# Recognition of ribosomal protein bL9 by a minibinder

The target was large ribosomal subunit protein bL9, from bacteria.

Target sequence: MEVILIQYVDNLGAANEVVNVKNGYARNYLIPRKLAVENNGSNKKQLEERLKQARKKEAAMLAEINSVIAKLKEGPLKLGAKTGTSGKIFGSVTTLQLSRAIREQKGYEIDRKKIHISDEIKELGTYKATIDFGSGHATEVDFEVVAE

Starting binder sequence: GPSPELIQLYKQAKGKYADLRREYREARRRGEDTKMVREMLKIYRAIVVYYKNEVREAMEAAAQ

Predicted complex (target, then binder):
Amino acid sequence: MEVILIQYVDNLGAANEVVNVKNGYARNYLIPRKLAVENNGSNKKQLEERLKQARKKEAAMLAEINSVIAKLKEGPLKLGAKTGTSGKIFGSVTTLQLSRAIREQKGYEIDRKKIHISDEIKELGTYKATIDFGSGHATEVDFEVVAE
Amino acid sequence: GPSPELIQLYKQAKGKYADLRREYREARRRGEDTKMVREMLKIYRAIVVYYKNEVREAMEAAAQ
């Protein structure tokens, strides 16, 4: 008899897993204790809908990330910095400044903790930052440090 | 038996799930936001189980 597990059952399987068991085990133990349901056409269709919804949610999350990446790449972010007489910047360029620039210039709220700057920025110019959206999705973005 | 395409989908889903688990552990260790990776883990857990069921069904049908 095929059953769909509702929850983890030790030595049997995980939630939503289809397993084949003896009829008596299913009818007298698993089903009465709400550990499983019969794998009938209705319950099988519900499993298929769960996969469809999981794929749809994944596609929507990826589409949102890719849209943000595309917007970030349309043109470089610009950050203002004060400069001294030598052309070197006064102070530092921070991930907080980048987070604010992304909000103001691109319209997205990105946590500064997701932004990484590997270079020590001492002069005006073009630099790269990495934004790590998580789940294997990261991008490099260009930004310009310009005179205020 | 299960088609090569189905076996590949199952292996890919398992691989992605394993990668997401590593990413989750790393994010927790660094104190980083885990919301997105937790959502992806839920998604890939469902996908892995679904393909496991499909592979099992195909193997049982071939054995009849």

All structures and binding effects described here were predicted; none were measured.

## The central helix contact and the flank at target S135

For the binder mutant I47H, predicted affinity went sharply down from that of the starting design. I47, on the binder's second helix, had rested against target L51, whereas the histidine mutant could not be placed reliably on the target. A polar ring was presumably a poor substitute for an aliphatic side chain beside a leucine. The starting design remained the current lead.

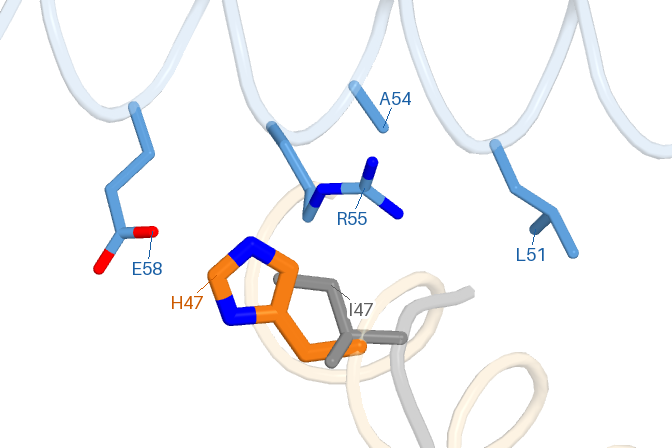
Binder mutation I47H, with the old side chain in gray, the new one in orange, and target L51, A54, R55 and E58 in blue. Here and below, any dashes link polar atoms that lie close in one sampled model; the text goes by what most predictions agree on, which may be fewer bonds.

L20V probably left the binder holding the target about as tightly, according to the prediction. Both leucine and valine reached target S135 from the first helix. Elsewhere, binder Y44, I47 and Y50 gained contacts, while M36 lost its packing and E39 its salt bridge. These shifts may have offset one another, and the mutation was not kept.

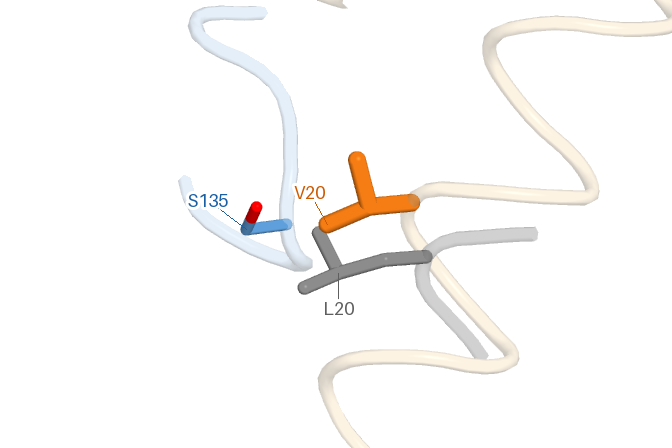
Binder mutation L20V beside target S135.

With Y44W/Y50W, predicted binding weakened. Binder Y44 had both touched and hydrogen-bonded to target E58, and tryptophan kept the contact without the bond. Binder Y50 had lain against target L47, E48 and L51, and its replacement no longer reached L47. The larger rings thus made a less complete interface, although either mutation could have caused the decline.

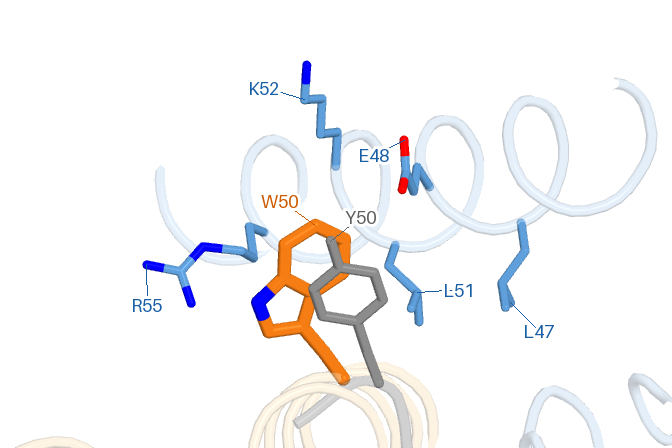
Binder mutation Y50W among target L47, E48, L51, K52 and R55.

Y50K left the design a far weaker predicted binder. No dependable model of the complex emerged, so the lysine's contacts were unknown. A positive charge near target E48 might have seemed favorable, but the tyrosine had also covered target L47 and L51. A thin, flexible, charged side chain probably could not replace that broad surface.

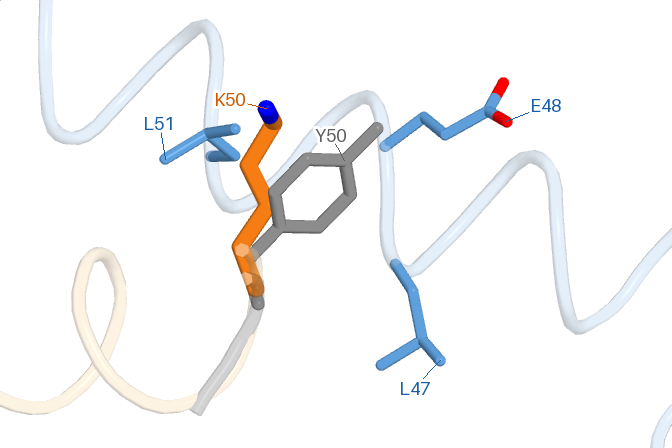
Binder mutation Y50K, overlaid on the earlier design's pose, with target L47, E48 and L51.

## From the target helix to the strand at V18

For I43M/R56V, computed affinity fell steeply. Binder I43 had nestled among A54, K57 and E58 of the target helix, while binder R56 had touched target V18 and V19. The double mutant had no well-defined binding position. Exchanging a compact, branched isoleucine for flexible methionine may have loosened the fit, but that effect could not be separated from the change at position 56.

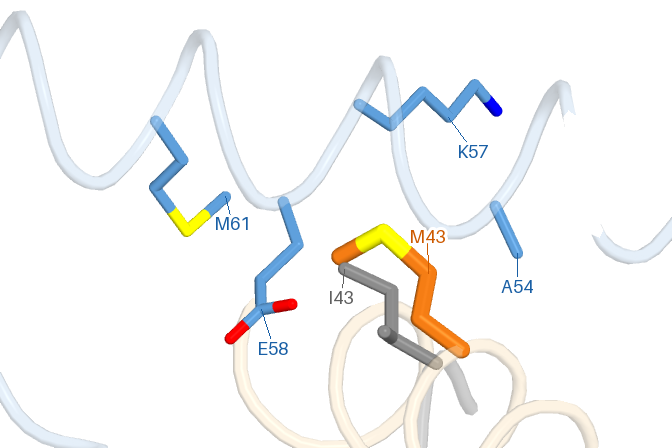
Binder mutation I43M near target A54, K57, E58 and M61.

R56N probably made the binder grip the target more tightly, as modelled, and this mutant became the current lead. The asparagine gave up the arginine's contacts with target V18 and V19 and formed no lasting ones of its own. Elsewhere, binder E54 no longer sat close to the like-charged target E48, but binder M36 lost target M61 and binder E39 lost its salt bridge to target K57. These mixed changes did not clearly explain the gain.

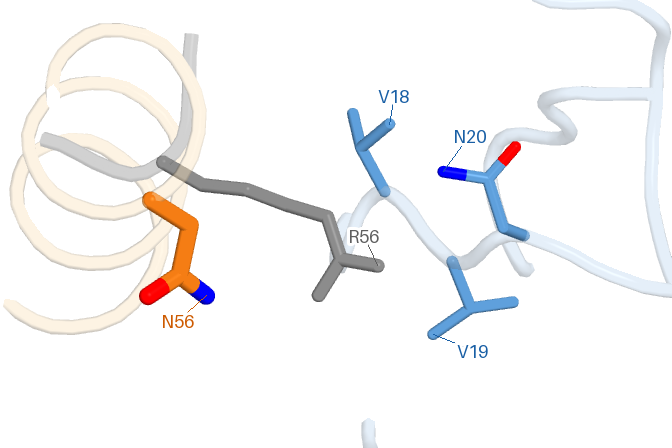
Binder mutation R56N beside target V18, V19 and N20.

With I47V, predicted binding weakened greatly. In the current lead, binder I47 touched target L51 and R55; with valine, the binder's placement became uncertain. Valine keeps isoleucine's branching and nonpolar character and is only one carbon smaller. Together with the histidine result, this suggested that the site depended on exact shape as well as hydrophobicity.

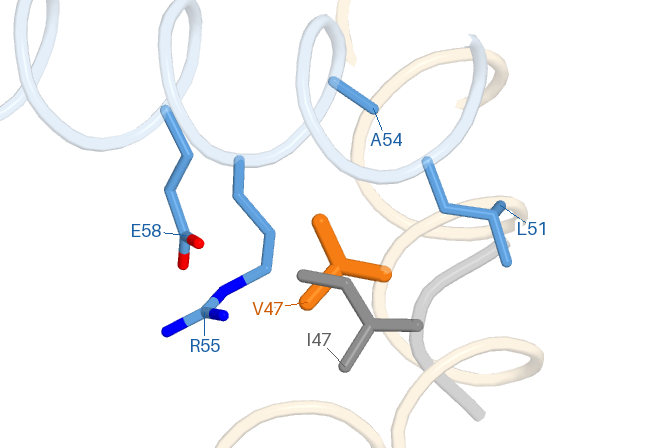
Binder mutation I47V facing target L51, A54, R55 and E58.

A46L/N53A left the design a much weaker binder in the prediction. Binder A46 had only grazed target A54, and leucine reached target N16 and R50. Alanine at binder position 53, however, kept only a contact with target V18, losing E17 and the asparagine's hydrogen bonds to the backbone of N16 and V18. An amide can both donate and accept such bonds, so its removal was the likelier cause, though this pair could not establish that.

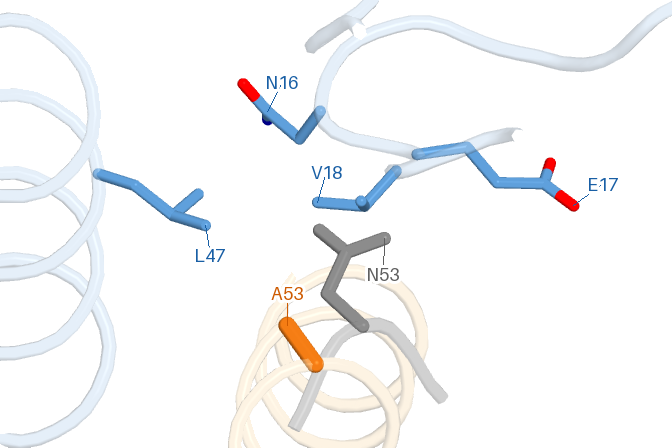
Binder mutation N53A near target N16, E17, V18 and L47.

## The ends and middle of the binder's second helix

For M36F/E60R, predicted affinity went up, and both mutations joined R56N in the current lead. Binder M36 had touched only target I65, whereas phenylalanine also reached M61, G134 and S135. At the other end, binder E60 had sat near the like-charged target E2, and arginine turned that repulsion into a salt bridge. Broader packing and better charge pairing were both plausible contributors, and together they apparently outweighed contacts lost by binder E32 and M40.

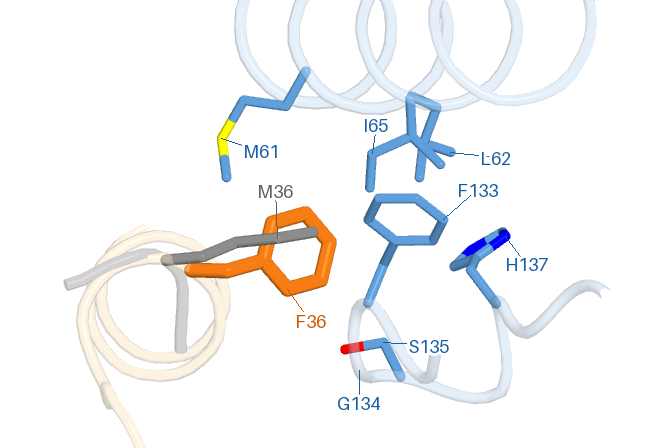
Binder mutation M36F among target residues including M61, I65, G134 and S135.

I47T probably left the binder holding the target far less tightly, by the prediction. Threonine kept the contact with target R55 but lost L51, and binder Y50 lost target L47. Binder E54 also came close to target E48 again. Threonine is both smaller and more polar than isoleucine, so the result supported the inference that target L51 needed a closely fitting nonpolar partner.

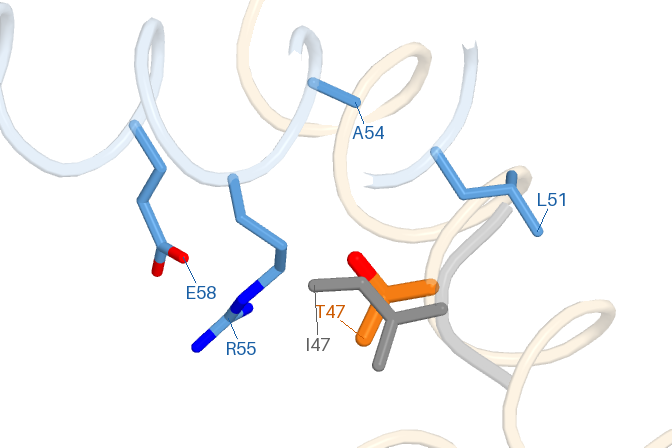
Binder mutation I47T facing target L51, A54, R55 and E58.

With K16N/E39L, modelled binding weakened severely. Binder K16 had only brushed target S135, while binder E39 in the current lead formed a salt bridge with target K57 and leaned on M61. The mutant yielded no trustworthy arrangement on the target. Leucine could not have kept the salt bridge, but that bridge had also vanished in the favorable R56N mutant, so its loss alone was an incomplete explanation.

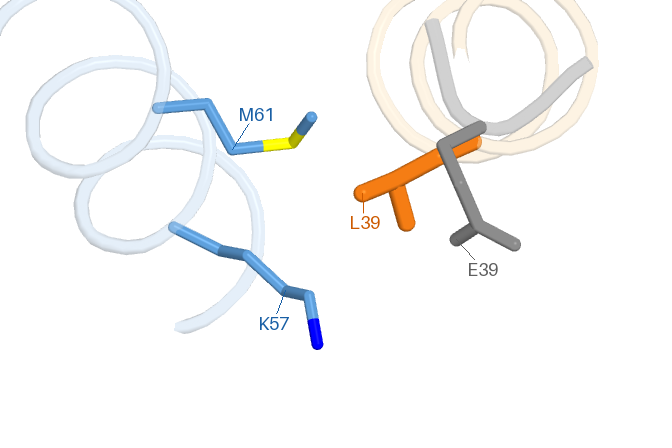
Binder mutation E39L beside target K57 and M61.

K52H left the design about an equally good predicted binder, and it was not carried forward. Binder K52 had lain against target E17 and formed a salt bridge with it, whereas histidine scarcely reached that residue. The ion pair apparently contributed little, as often happens when water competes for both charges.

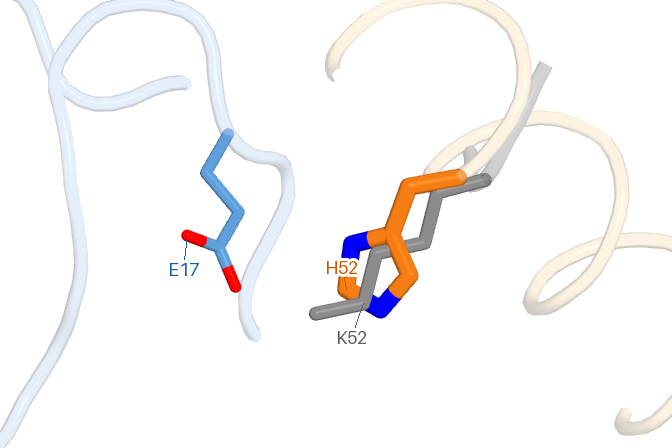
Binder mutation K52H beside target E17.

## Along the target helix from L47 to M61

For I43V/Y44N, predicted affinity dropped sharply. Valine still touched target A54, K57 and E58, and asparagine still hydrogen-bonded to E58, though without the tyrosine's packing. Binder F36 lost target G134 and S135, and binder Y50 lost target L47, while binder K16 gained a salt bridge to E58. Shrinking two adjacent side chains may have unsettled the whole helix, even though their immediate partners stayed the same.

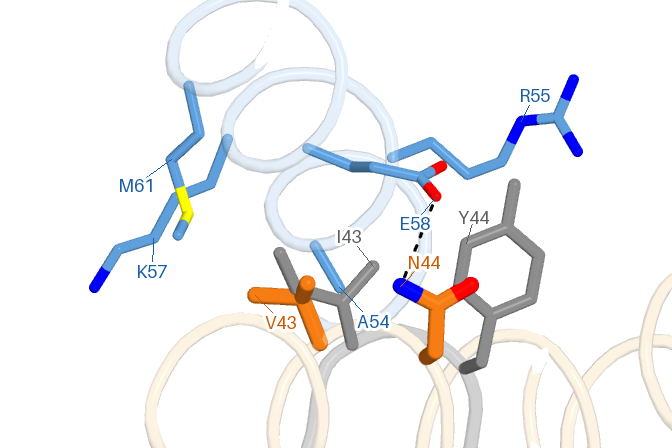
Binder mutations I43V/Y44N with target A54, R55, K57, E58 and M61.

E39W/Y50N probably left the binder attached far less tightly, as computed. The mutations removed both the carboxylate that paired with target K57 and the ring that covered target L47, E48 and L51, and no reliable complex was obtained. The earlier mutants at binder position 50 made the lost tyrosine a reasonable suspect, but a bulky tryptophan beside target M61 could also have interfered.

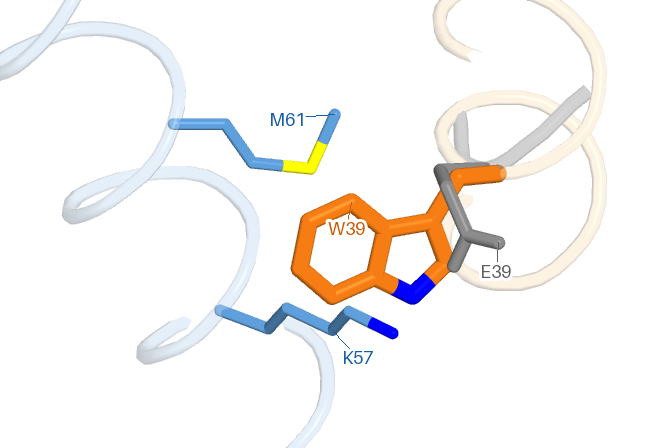
Binder mutation E39W, overlaid on the earlier design's pose, with target K57 and M61.

With A46F, predicted binding improved, and the mutation was added to the current lead. The alanine had made no persistent contact, whereas phenylalanine reached target N16, L47, R50 and L51. Binder F36 lost its contact with target G134. The new ring apparently filled unused space between the target's strand and helix. This tolerance of bulk also pointed toward N53A as the trouble in A46L/N53A, although leucine was never tried alone.

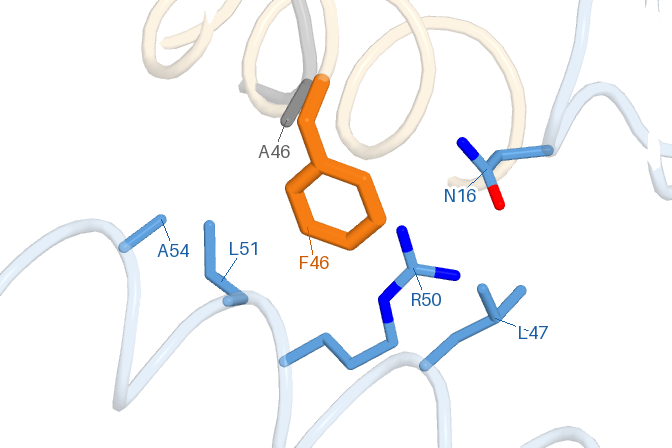
Binder mutation A46F among target N16, L47, R50, L51 and A54.

## The target strand from N16 to V18

N53I left the design a weaker predicted binder. Isoleucine could not reproduce the asparagine's hydrogen bonds to the backbone of target N16 and V18, and it touched target I4, V37 and L47 instead. Binder F46 and V49 both lost target N16, and V49 also lost target E17. New contacts, including binder R45 with target I6 and binder V49 with target I4, apparently did not compensate for releasing the strand.

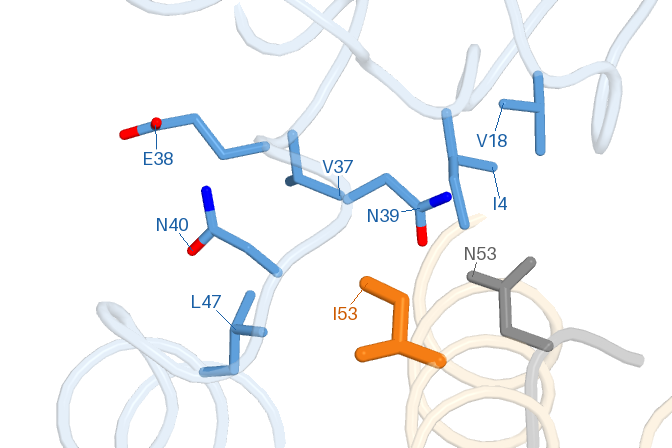
Binder mutation N53I with target residues including I4, V18, V37 and L47.

For N53R, predicted affinity went far down, and the current lead was retained. Arginine touched target V18 and L47, but it lacked the backbone hydrogen bonds and brought a positive charge close to target K44. Every replacement of binder N53 had lost those bonds, and the added repulsion may explain why arginine fared worse than isoleucine.

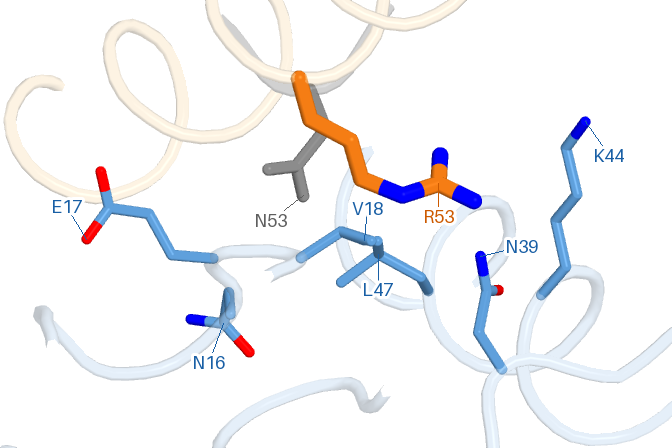
Binder mutation N53R with target residues including N16, V18, K44 and L47.

## The interface as a whole

The best design carried M36F/A46F/R56N/E60R. It was predicted to bind far better than the starting design, and its interface was modelled with confidence.

Final binder sequence: GPSPELIQLYKQAKGKYADLRREYREARRRGEDTKFVREMLKIYRFIVVYYKNEVNEAMRAAAQ

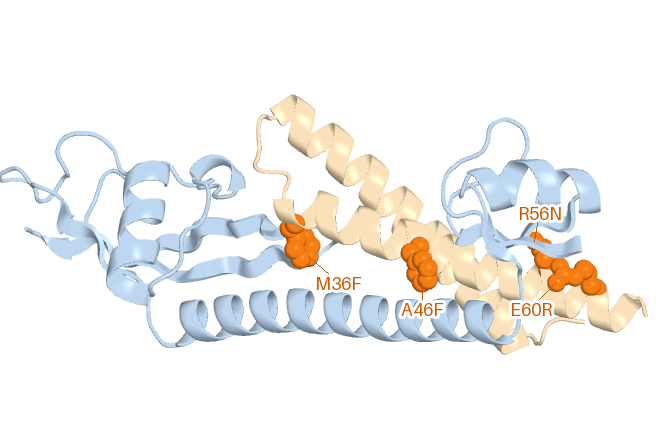
The final complex, with the target in pale blue, the binder in pale orange, and the side chains of M36F/A46F/R56N/E60R as orange spheres.

The predictions favored a binder whose second helix laid closely fitted side chains along the target helix. Binder position 47 needed isoleucine against target L51, and position 50 did best with tyrosine over target L47, E48 and L51. Phenylalanine at position 46 extended this patch toward the target strand, where binder N53 supplied an amide for the backbone of N16 and V18. Binder I43 and Y44, around target E58, also appeared worth keeping, though they were changed only in double mutants.

Toward the ends, the predictions favored phenylalanine at binder position 36, near target M61 and I65, together with arginine at position 60, opposite target E2. Asparagine was preferred to arginine at position 56, while positions 20 and 52 tolerated the substitutions tried. The changes to avoid were smaller or more polar residues at binder position 47, loss of the tyrosine at 50, and any trade of the hydrogen bonds at 53 for nonpolar bulk or a positive charge near target K44.